# Fitting a nanobody to the sheet of HPr

How do you grip a surface where greasy side chains lie among charges and exposed backbone? The greasy parts favor burial, while every polar group we cover needs a partner to replace its water. That is the problem on the strands and adjoining loop of our target, the phosphocarrier protein HPr from Bacillota.

Here is the target: MIEKGYTLTNPQGLHARPASLLVQAATQSKSAVTLIKNGNEYNLKSILGVLSVGAQKGDILVIRIDGPDELETENKIQALFAGNFGE

And here is our starting nanobody: QVQLVESGGGMVQPGGSLRLSCAASGFLISSYVMSWVRRAPGKGPEWVSVITDIGDDTSYADSVEGRFTISRDNAKNTLYLQMNSLKPEDTALYYCARGAFTPKRRPGYWGQGTQVTVSS

Modelled complex:
């Protein structure tokens, strides 16, 4: 199991574009992929779940990955946050 | 071998302050997301605060924001919770935990807790 904390820096928050990129990375995974914000869980494989997070610039998003390809999945997600979702 | 030991609780009047400590052993707190969780009498666990593994970014439950401050000293492998302007509603058993807390999943590693009582 891998669990890493990320601070969202996108000016418009986790809107449709970054949300779609996260969901795409998560759905390629054989692992369970969970987004945690302020004590609430969201399924990162659900676009509706991710959009419902309402995450804004400066929010802390903890990503928990648990499964056989968790290292590969974490690398993809880390790269998305590091590149600011191309924004 | 992973252990978390909370301390610093006690009885305090409304408006008072306390600083909780959490001594970690068996792992480096610098490498993990760390949380404070509390359980009031007769209630389930409630998330209080989180600090990130990278950058020491912090977030707080609405009920404590502006009054509580999470921090850590990586050299001492110790997590802290500074609690100011305490209210009777803050009375609870306070736990430190490795990882993010949610009501659906209890942390695999948390301590035995330290009691905070806010009463006249």
């Amino acid at each position: 199991m891998i669990e890493k904390g990320y601070t969202l820096t996108n000016p418009q928050g986790l809107h449709a574009r970054p949300a779609s990129l996260l969901v795409q990375a998560a759905t390629q995974s054989k692992s369970a992929v969970t987004l945690i914000k302020n004590g609430n869980e969201y399924n990162l494989k659900s676009i509706l779940g991710v959009l419902s997070v309402g995450a804004q610039k400066g929010d802390i998003l903890v990503i928990r990955i648990d499964g056989p390809d968790e290292l590969e999945t974490e690398n993809k997600i880390q790269a998305l946050f590091a590149g600011n979702f191309g924004e | 071998q992973v252990q978390l030991v909370e301390s610093g609780g006690g009885m305090v009047q409304p408006g008072g302050s306390l600083r909780l400590s959490c001594a970690a052993s068996g792992f480096l707190i610098s490498s993990y997301v760390m949380s404070w969780v509390r359980r009031a009498p007769g209630k389930g666990p409630e998330w209080v605060s989180v600090i990130t593994d990278i950058g020491d970014d912090t977030s707080y439950a609405d009920s404590v924001e502006g009054r509580f401050t999470i921090s850590r000293d990586n050299a001492k492998n110790t997590l802290y919770l500074q609690m100011n302007s305490l209210k009777p509603e803050d009375t609870a058993l306070y736990y430190c935990a490795r990882g993010a807390f949610t009501p659906k999943r209890r942390p695999g590693y948390w301590g035995q807790g330290t009691q905070v009582t806010v009463s006249s």

All the structures and binding outcomes here are computed, not measured in a laboratory. Numbering runs sequentially along each chain, without an antibody scheme. Each candidate makes swaps in the best binder so far, our baseline.

## Glutamate at 53, tryptophan at 100

We begin with glutamate in place of Asp53 and tryptophan in place of Ala100. Asp53, in CDR2, forms a salt bridge with target Lys4 and hydrogen-bonds to the backbone of target Gly5. Ala100, in CDR3, rests against target Ile36 and Val62, its backbone bonding to target Glu3 and Arg64.

The predicted binding outlook is strongly negative. No reliable pose emerges. Tryptophan may be too bulky, though either swap could be responsible.

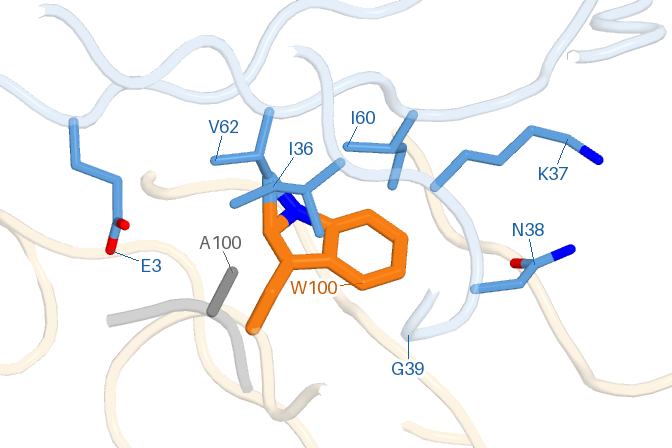
Tryptophan (orange) in place of Ala100 (gray), with target residues including Glu3, Ile36 and Val62 (blue). Each close-up shows one of several predicted models, with close polar atoms joined by dashes; the text follows the consensus of the predictions, so the two can differ.

## Proline at 53, tyrosine at 105

Next come proline in place of Asp53, the partner of target Lys4, and tyrosine in place of Arg105, which leans from CDR3 against the like-charged target Arg64.

Computationally, this candidate binds far less favorably than the baseline. Its placement is uncertain. Proline cannot form the salt bridge, which may contribute.

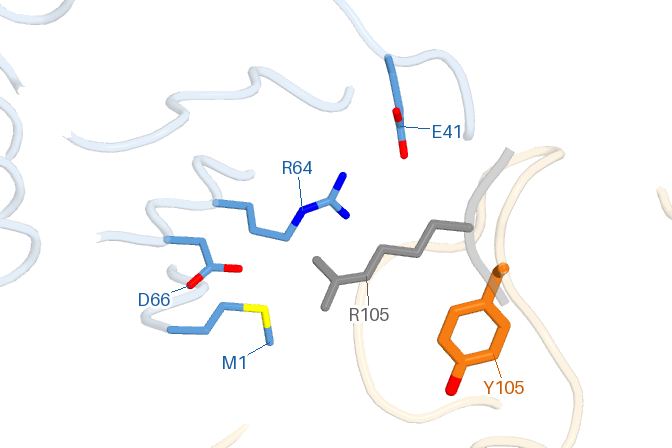
Tyrosine in place of Arg105, with target Glu41, Arg64 and Asp66.

## Glutamate at 55, serine at 102

Now take glutamate in place of Gly55, a CDR2 residue without lasting contacts, and serine in place of Thr102. That CDR3 threonine touches target Ile36, Gly39 and Glu41, hydrogen-bonding to the last.

When these enter the baseline, predicted binding holds steady, and we keep neither. Serine touches only target Glu41 but retains the bond, suggesting that threonine's methyl is dispensable.

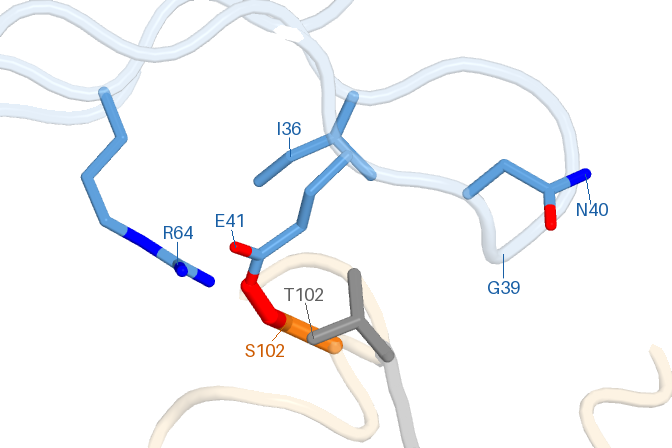
Serine in place of Thr102, with target Ile36, Gly39 and Glu41.

## Tyrosine at 103

Consider tyrosine in place of Pro103, a CDR3 residue that just grazes target Gly39.

If you make this swap, modelled binding goes up sharply, and we have a new baseline. Tyr103 lies against target Gly39, and their backbones hydrogen-bond. Proline lacks an amide hydrogen and restricts the chain, so the gain may owe more to the backbone than to the aromatic ring.

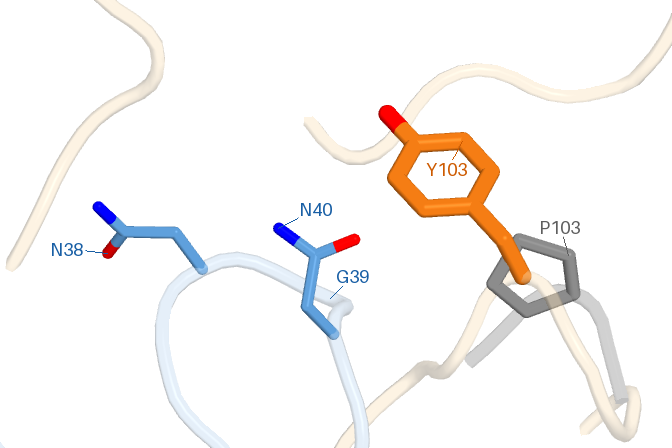
Tyrosine in place of Pro103, with target Asn38, Gly39 and Asn40.

## Glutamate at 53, serine at 107

Here we put glutamate in place of Asp53, which engages target Lys4 and Gly5, and serine in place of Pro107, a CDR3 residue with no regular partner.

From what the model says, this likely has little effect on binding, so the baseline stands. Glu53 keeps the bond to target Gly5 but loses the salt bridge, and Ser107 stays unengaged. That bridge seems not to be essential.

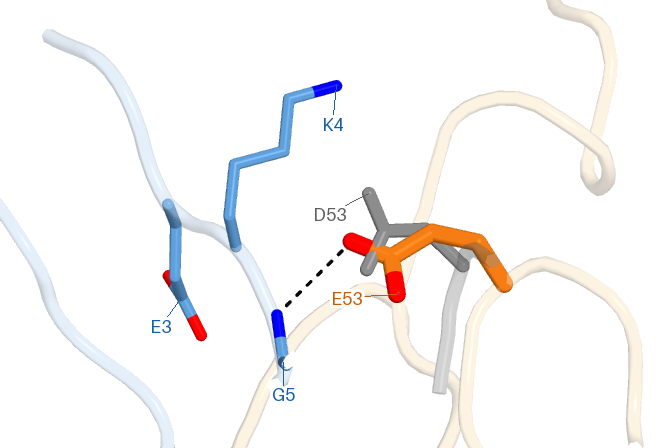
Glutamate in place of Asp53, with target Glu3, Lys4 and Gly5.

## Serine at 102, proline at 103

This candidate has serine in place of Thr102, which contacts target Ile36 and Glu41, and proline in place of Tyr103, the partner of target Gly39.

When you put both in, predicted affinity falls steeply. Serine still bonds to target Glu41, but the backbone bond to target Gly39 disappears. Having seen position 103 changed alone, we can reasonably suspect proline.

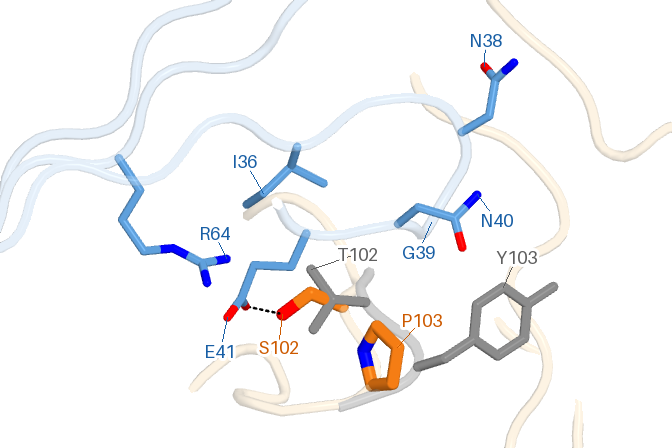
Serine in place of Thr102 and proline in place of Tyr103, with target Ile36, Gly39 and Glu41.

## Proline at 103, tyrosine at 105

Now we pair proline in place of Tyr103, bonded to target Gly39, with tyrosine in place of Arg105, which in this baseline only brushes target Glu41.

The computed outlook is strongly negative. Tyr105 settles against target Arg64, but that apparently cannot repay the backbone bond lost at 103.

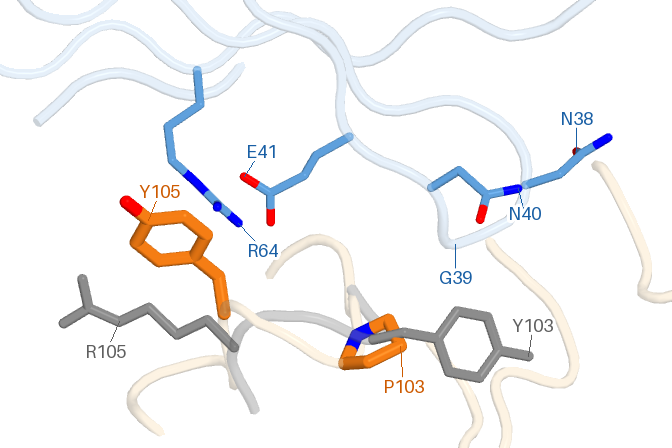
Proline in place of Tyr103 and tyrosine in place of Arg105, with target Gly39, Glu41 and Arg64.

## Leucine at 58 and 100

Take leucine in place of Thr58, which skims target Ile60 from CDR2, and leucine in place of Ala100, seated on target Ile36 and Val62.

Computationally, this binder compares very unfavorably with the baseline, and finds no convincing pose. Crowding at 100 is plausible, although we cannot separate the swaps.

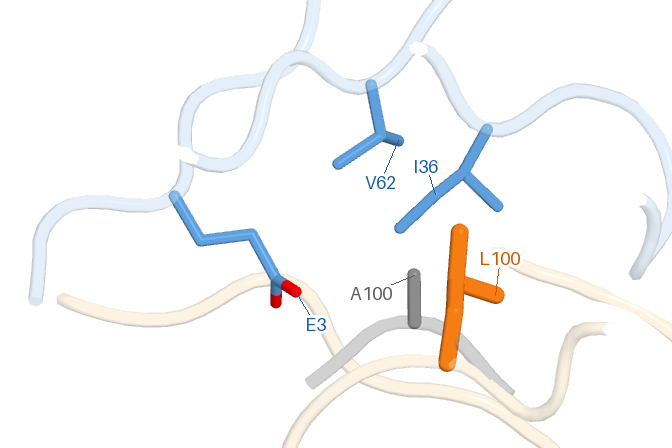
Leucine in place of Ala100, laid onto the baseline pose, with target Glu3, Ile36 and Val62.

## Proline at 99, tyrosine at 101

In CDR3, we try proline in place of Gly99 and tyrosine in place of Phe101. The glycine lightly touches target Glu3, and the phenylalanine scarcely reaches target Ile36 and Gly39.

With both introduced, predicted binding declines severely. Proline might distort the loop, but we have no trustworthy structure to tell us.

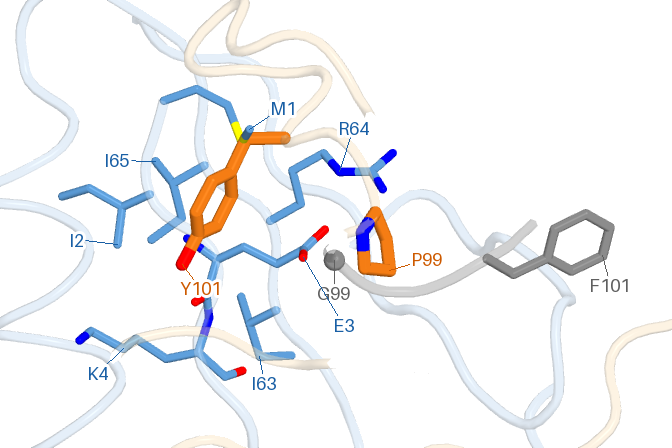
Proline in place of Gly99 and tyrosine in place of Phe101, laid onto the baseline pose, with target Glu3, Lys4 and Arg64.

## Valine at 52, lysine at 54

In CDR2, we put valine in place of Thr52, which rests on target Gly5 and Ile60, and lysine in place of Ile54, which has no persistent contact.

If you make these swaps, computed binding goes up, and both join the baseline. Val52 touches only target Gly5, and Lys54 finds no steady partner, so the contacts don't explain the gain.

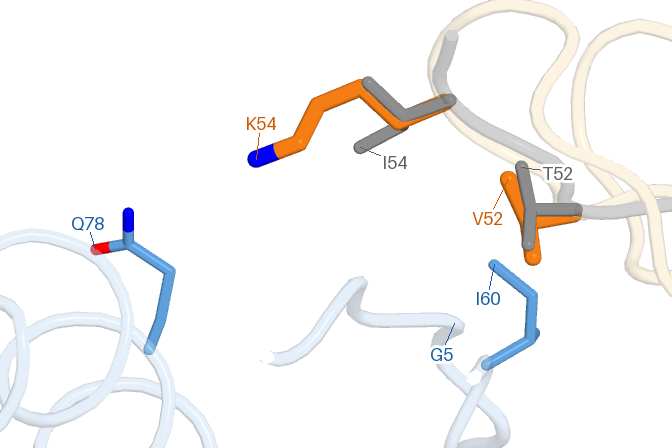
Valine in place of Thr52 and lysine in place of Ile54, with target Gly5, Ile60 and Gln78.

## Valine at 100

What about valine in place of Ala100, alone? The alanine meets target Ile36 and Val62, and its backbone bonds to target Glu3.

The model says this likely diminishes binding greatly. Valine keeps the same partners, so lost contacts aren't the explanation. Its branched side chain may strain a snug fit, consistent with the leucine and tryptophan candidates.

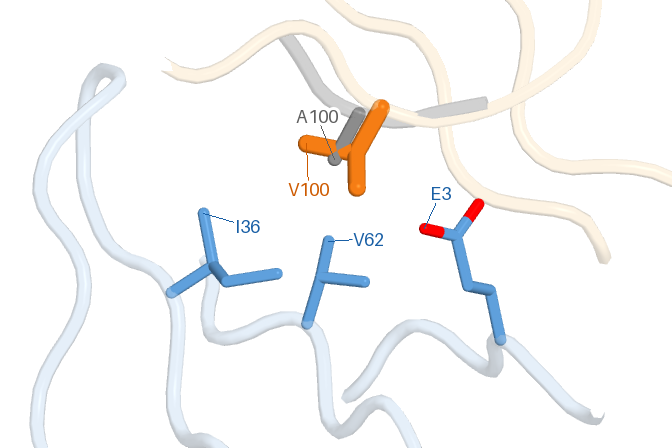
Valine in place of Ala100, with target Glu3, Ile36 and Val62.

## Isoleucine at 52, serine at 102

Next we have isoleucine in place of Val52, which lies on target Gly5, and serine in place of Thr102, which meets target Ile36, Gly39 and Glu41.

When you put these in, predicted affinity rises, and both carry forward. Ile52 spans target Gly5, Tyr6 and Ile60, while Ser102 keeps the bond to target Glu41. Isoleucine's broader reach is a plausible reason, but this candidate doesn't isolate it.

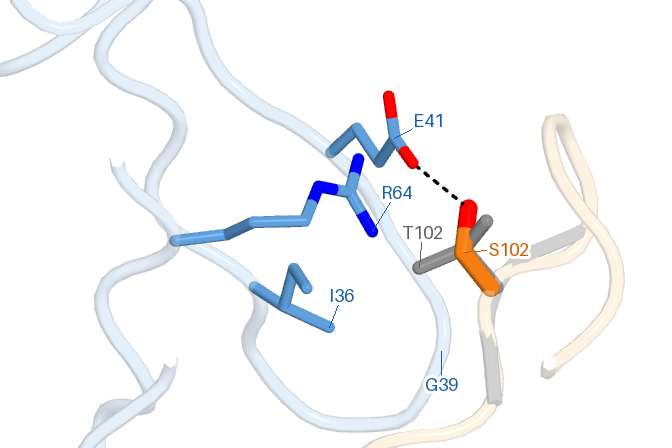
Serine in place of Thr102, with target Ile36, Gly39 and Glu41.

## Serine at 101, leucine at 105

Now consider serine in place of Phe101, in glancing contact with target Ile36 and Gly39, and leucine in place of Arg105, which lies against target Arg64.

The modelled outlook is strongly negative. Ser101 bonds to target Glu41 while Ser102 loses it, and Leu105 makes no lasting contact. Any relief from charge repulsion seems outweighed, perhaps by a rearranged CDR3.

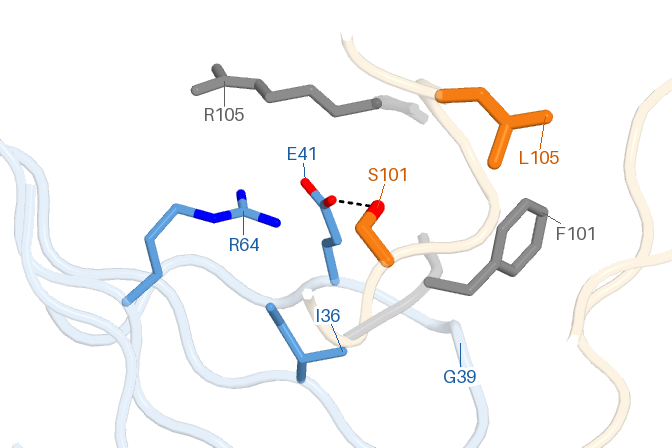
Serine in place of Phe101 and leucine in place of Arg105, with target Ile36, Glu41 and Arg64.

## Tryptophan at 52, leucine at 102

Here we try tryptophan in place of Ile52, which covers target Gly5, Tyr6 and Ile60, and leucine in place of Ser102, bonded to target Glu41.

Computationally, this candidate binds far worse than the baseline and cannot be placed reliably. Tryptophan may overfill the space beside the strand, though leucine could contribute.

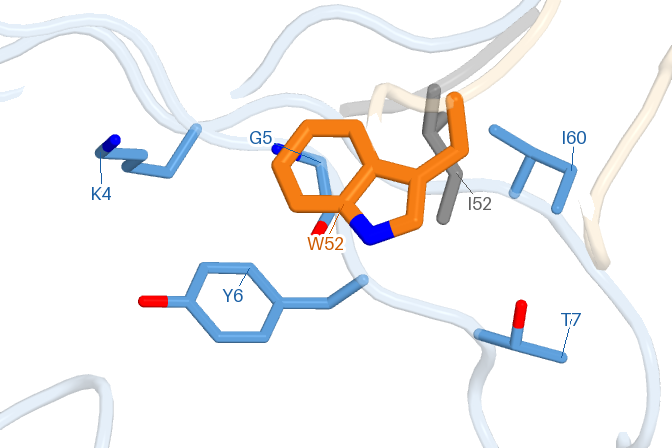
Tryptophan in place of Ile52, laid onto the baseline pose, with target Gly5, Tyr6 and Ile60.

## Isoleucine at 102

Now take isoleucine in place of Ser102, the hydrogen-bond partner of target Glu41, by itself.

When it enters the baseline, predicted binding holds steady, so serine stays. Ile102 gives up the bond but presses against target Ile36 and Glu41, and binder Arg105 gains a salt bridge to that glutamate. These changes may cancel out.

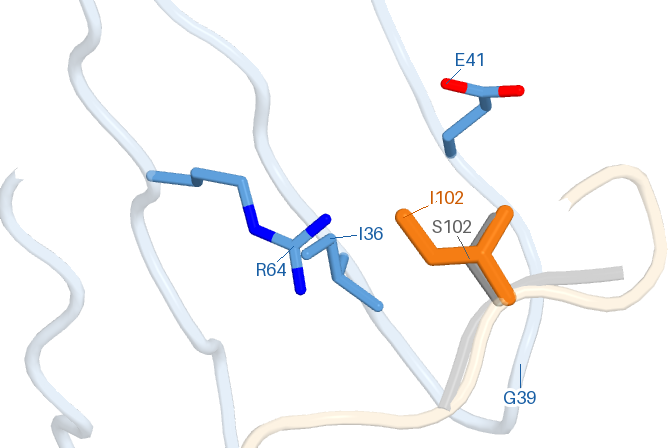
Isoleucine in place of Ser102, with target Ile36, Glu41 and Arg64.

## Isoleucine at 59, tyrosine at 102

We put isoleucine in place of Ser59 and tyrosine in place of Ser102. Ser59, in CDR2, hydrogen-bonds to target Asn38 and touches target Ile60, while Ser102 bonds to target Glu41.

If you make both swaps, expected binding goes down sharply, with no dependable pose. Added bulk or lost hydrogen bonds could be responsible.

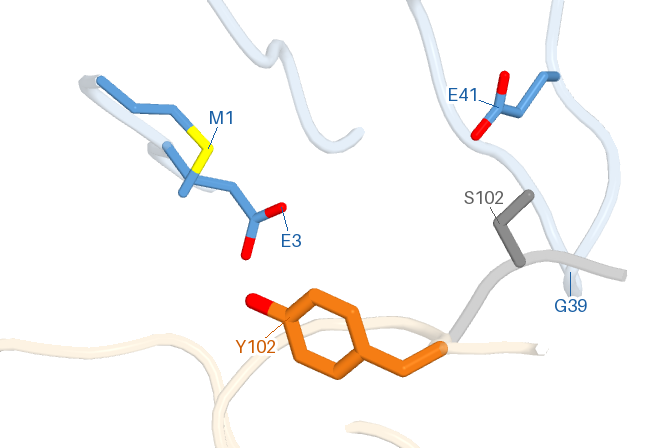
Tyrosine in place of Ser102, laid onto the baseline pose, with target Glu3, Gly39 and Glu41.

## What HPr asks of a binder

Our best design carries Ile52, Lys54, Ser102 and Tyr103, and is predicted to bind far better than the start, with a confidently modelled interface.

Here is its sequence: QVQLVESGGGMVQPGGSLRLSCAASGFLISSYVMSWVRRAPGKGPEWVSVIIDKGDDTSYADSVEGRFTISRDNAKNTLYLQMNSLKPEDTALYYCARGAFSYKRRPGYWGQGTQVTVSS

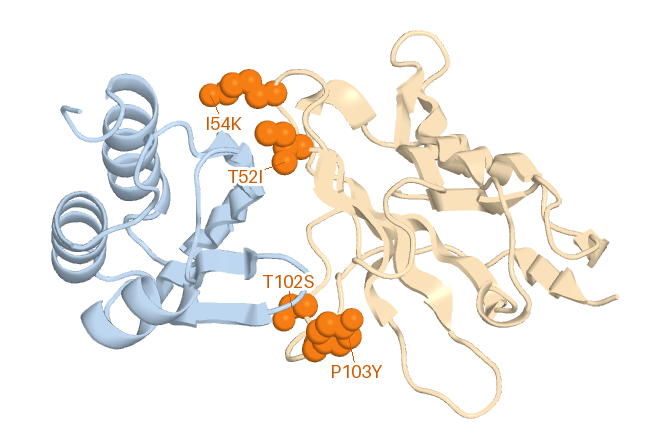
The final complex, with the target pale blue, the binder pale orange and the changed side chains as orange spheres.

In CDR3, the predictions favor tiny alanine at 100, against target Ile36 and Val62, and a residue at 103 whose backbone can bond to target Gly39, as tyrosine's does. The clearest things to avoid are larger side chains at 100 and proline at 103. Position 102 accepts serine, threonine or isoleucine beside target Glu41, so a hydrogen bond there looks optional.

In CDR2, they favor a medium-sized aliphatic residue at 52, although its gains always come with a second swap. Polar partners surround it: binder Asp53 meets target Lys4 and Gly5, binder Asp57 bonds to target Thr7, and binder Ser59 to target Asn38. Paired swaps also counsel caution over tryptophan at 52, proline at 53 or 99, leucine or tyrosine at 102, and replacing Ser59, Phe101 or Arg105. Overall, the predictions favor compact side chains against the sheet and a backbone free to pair with the target's loop.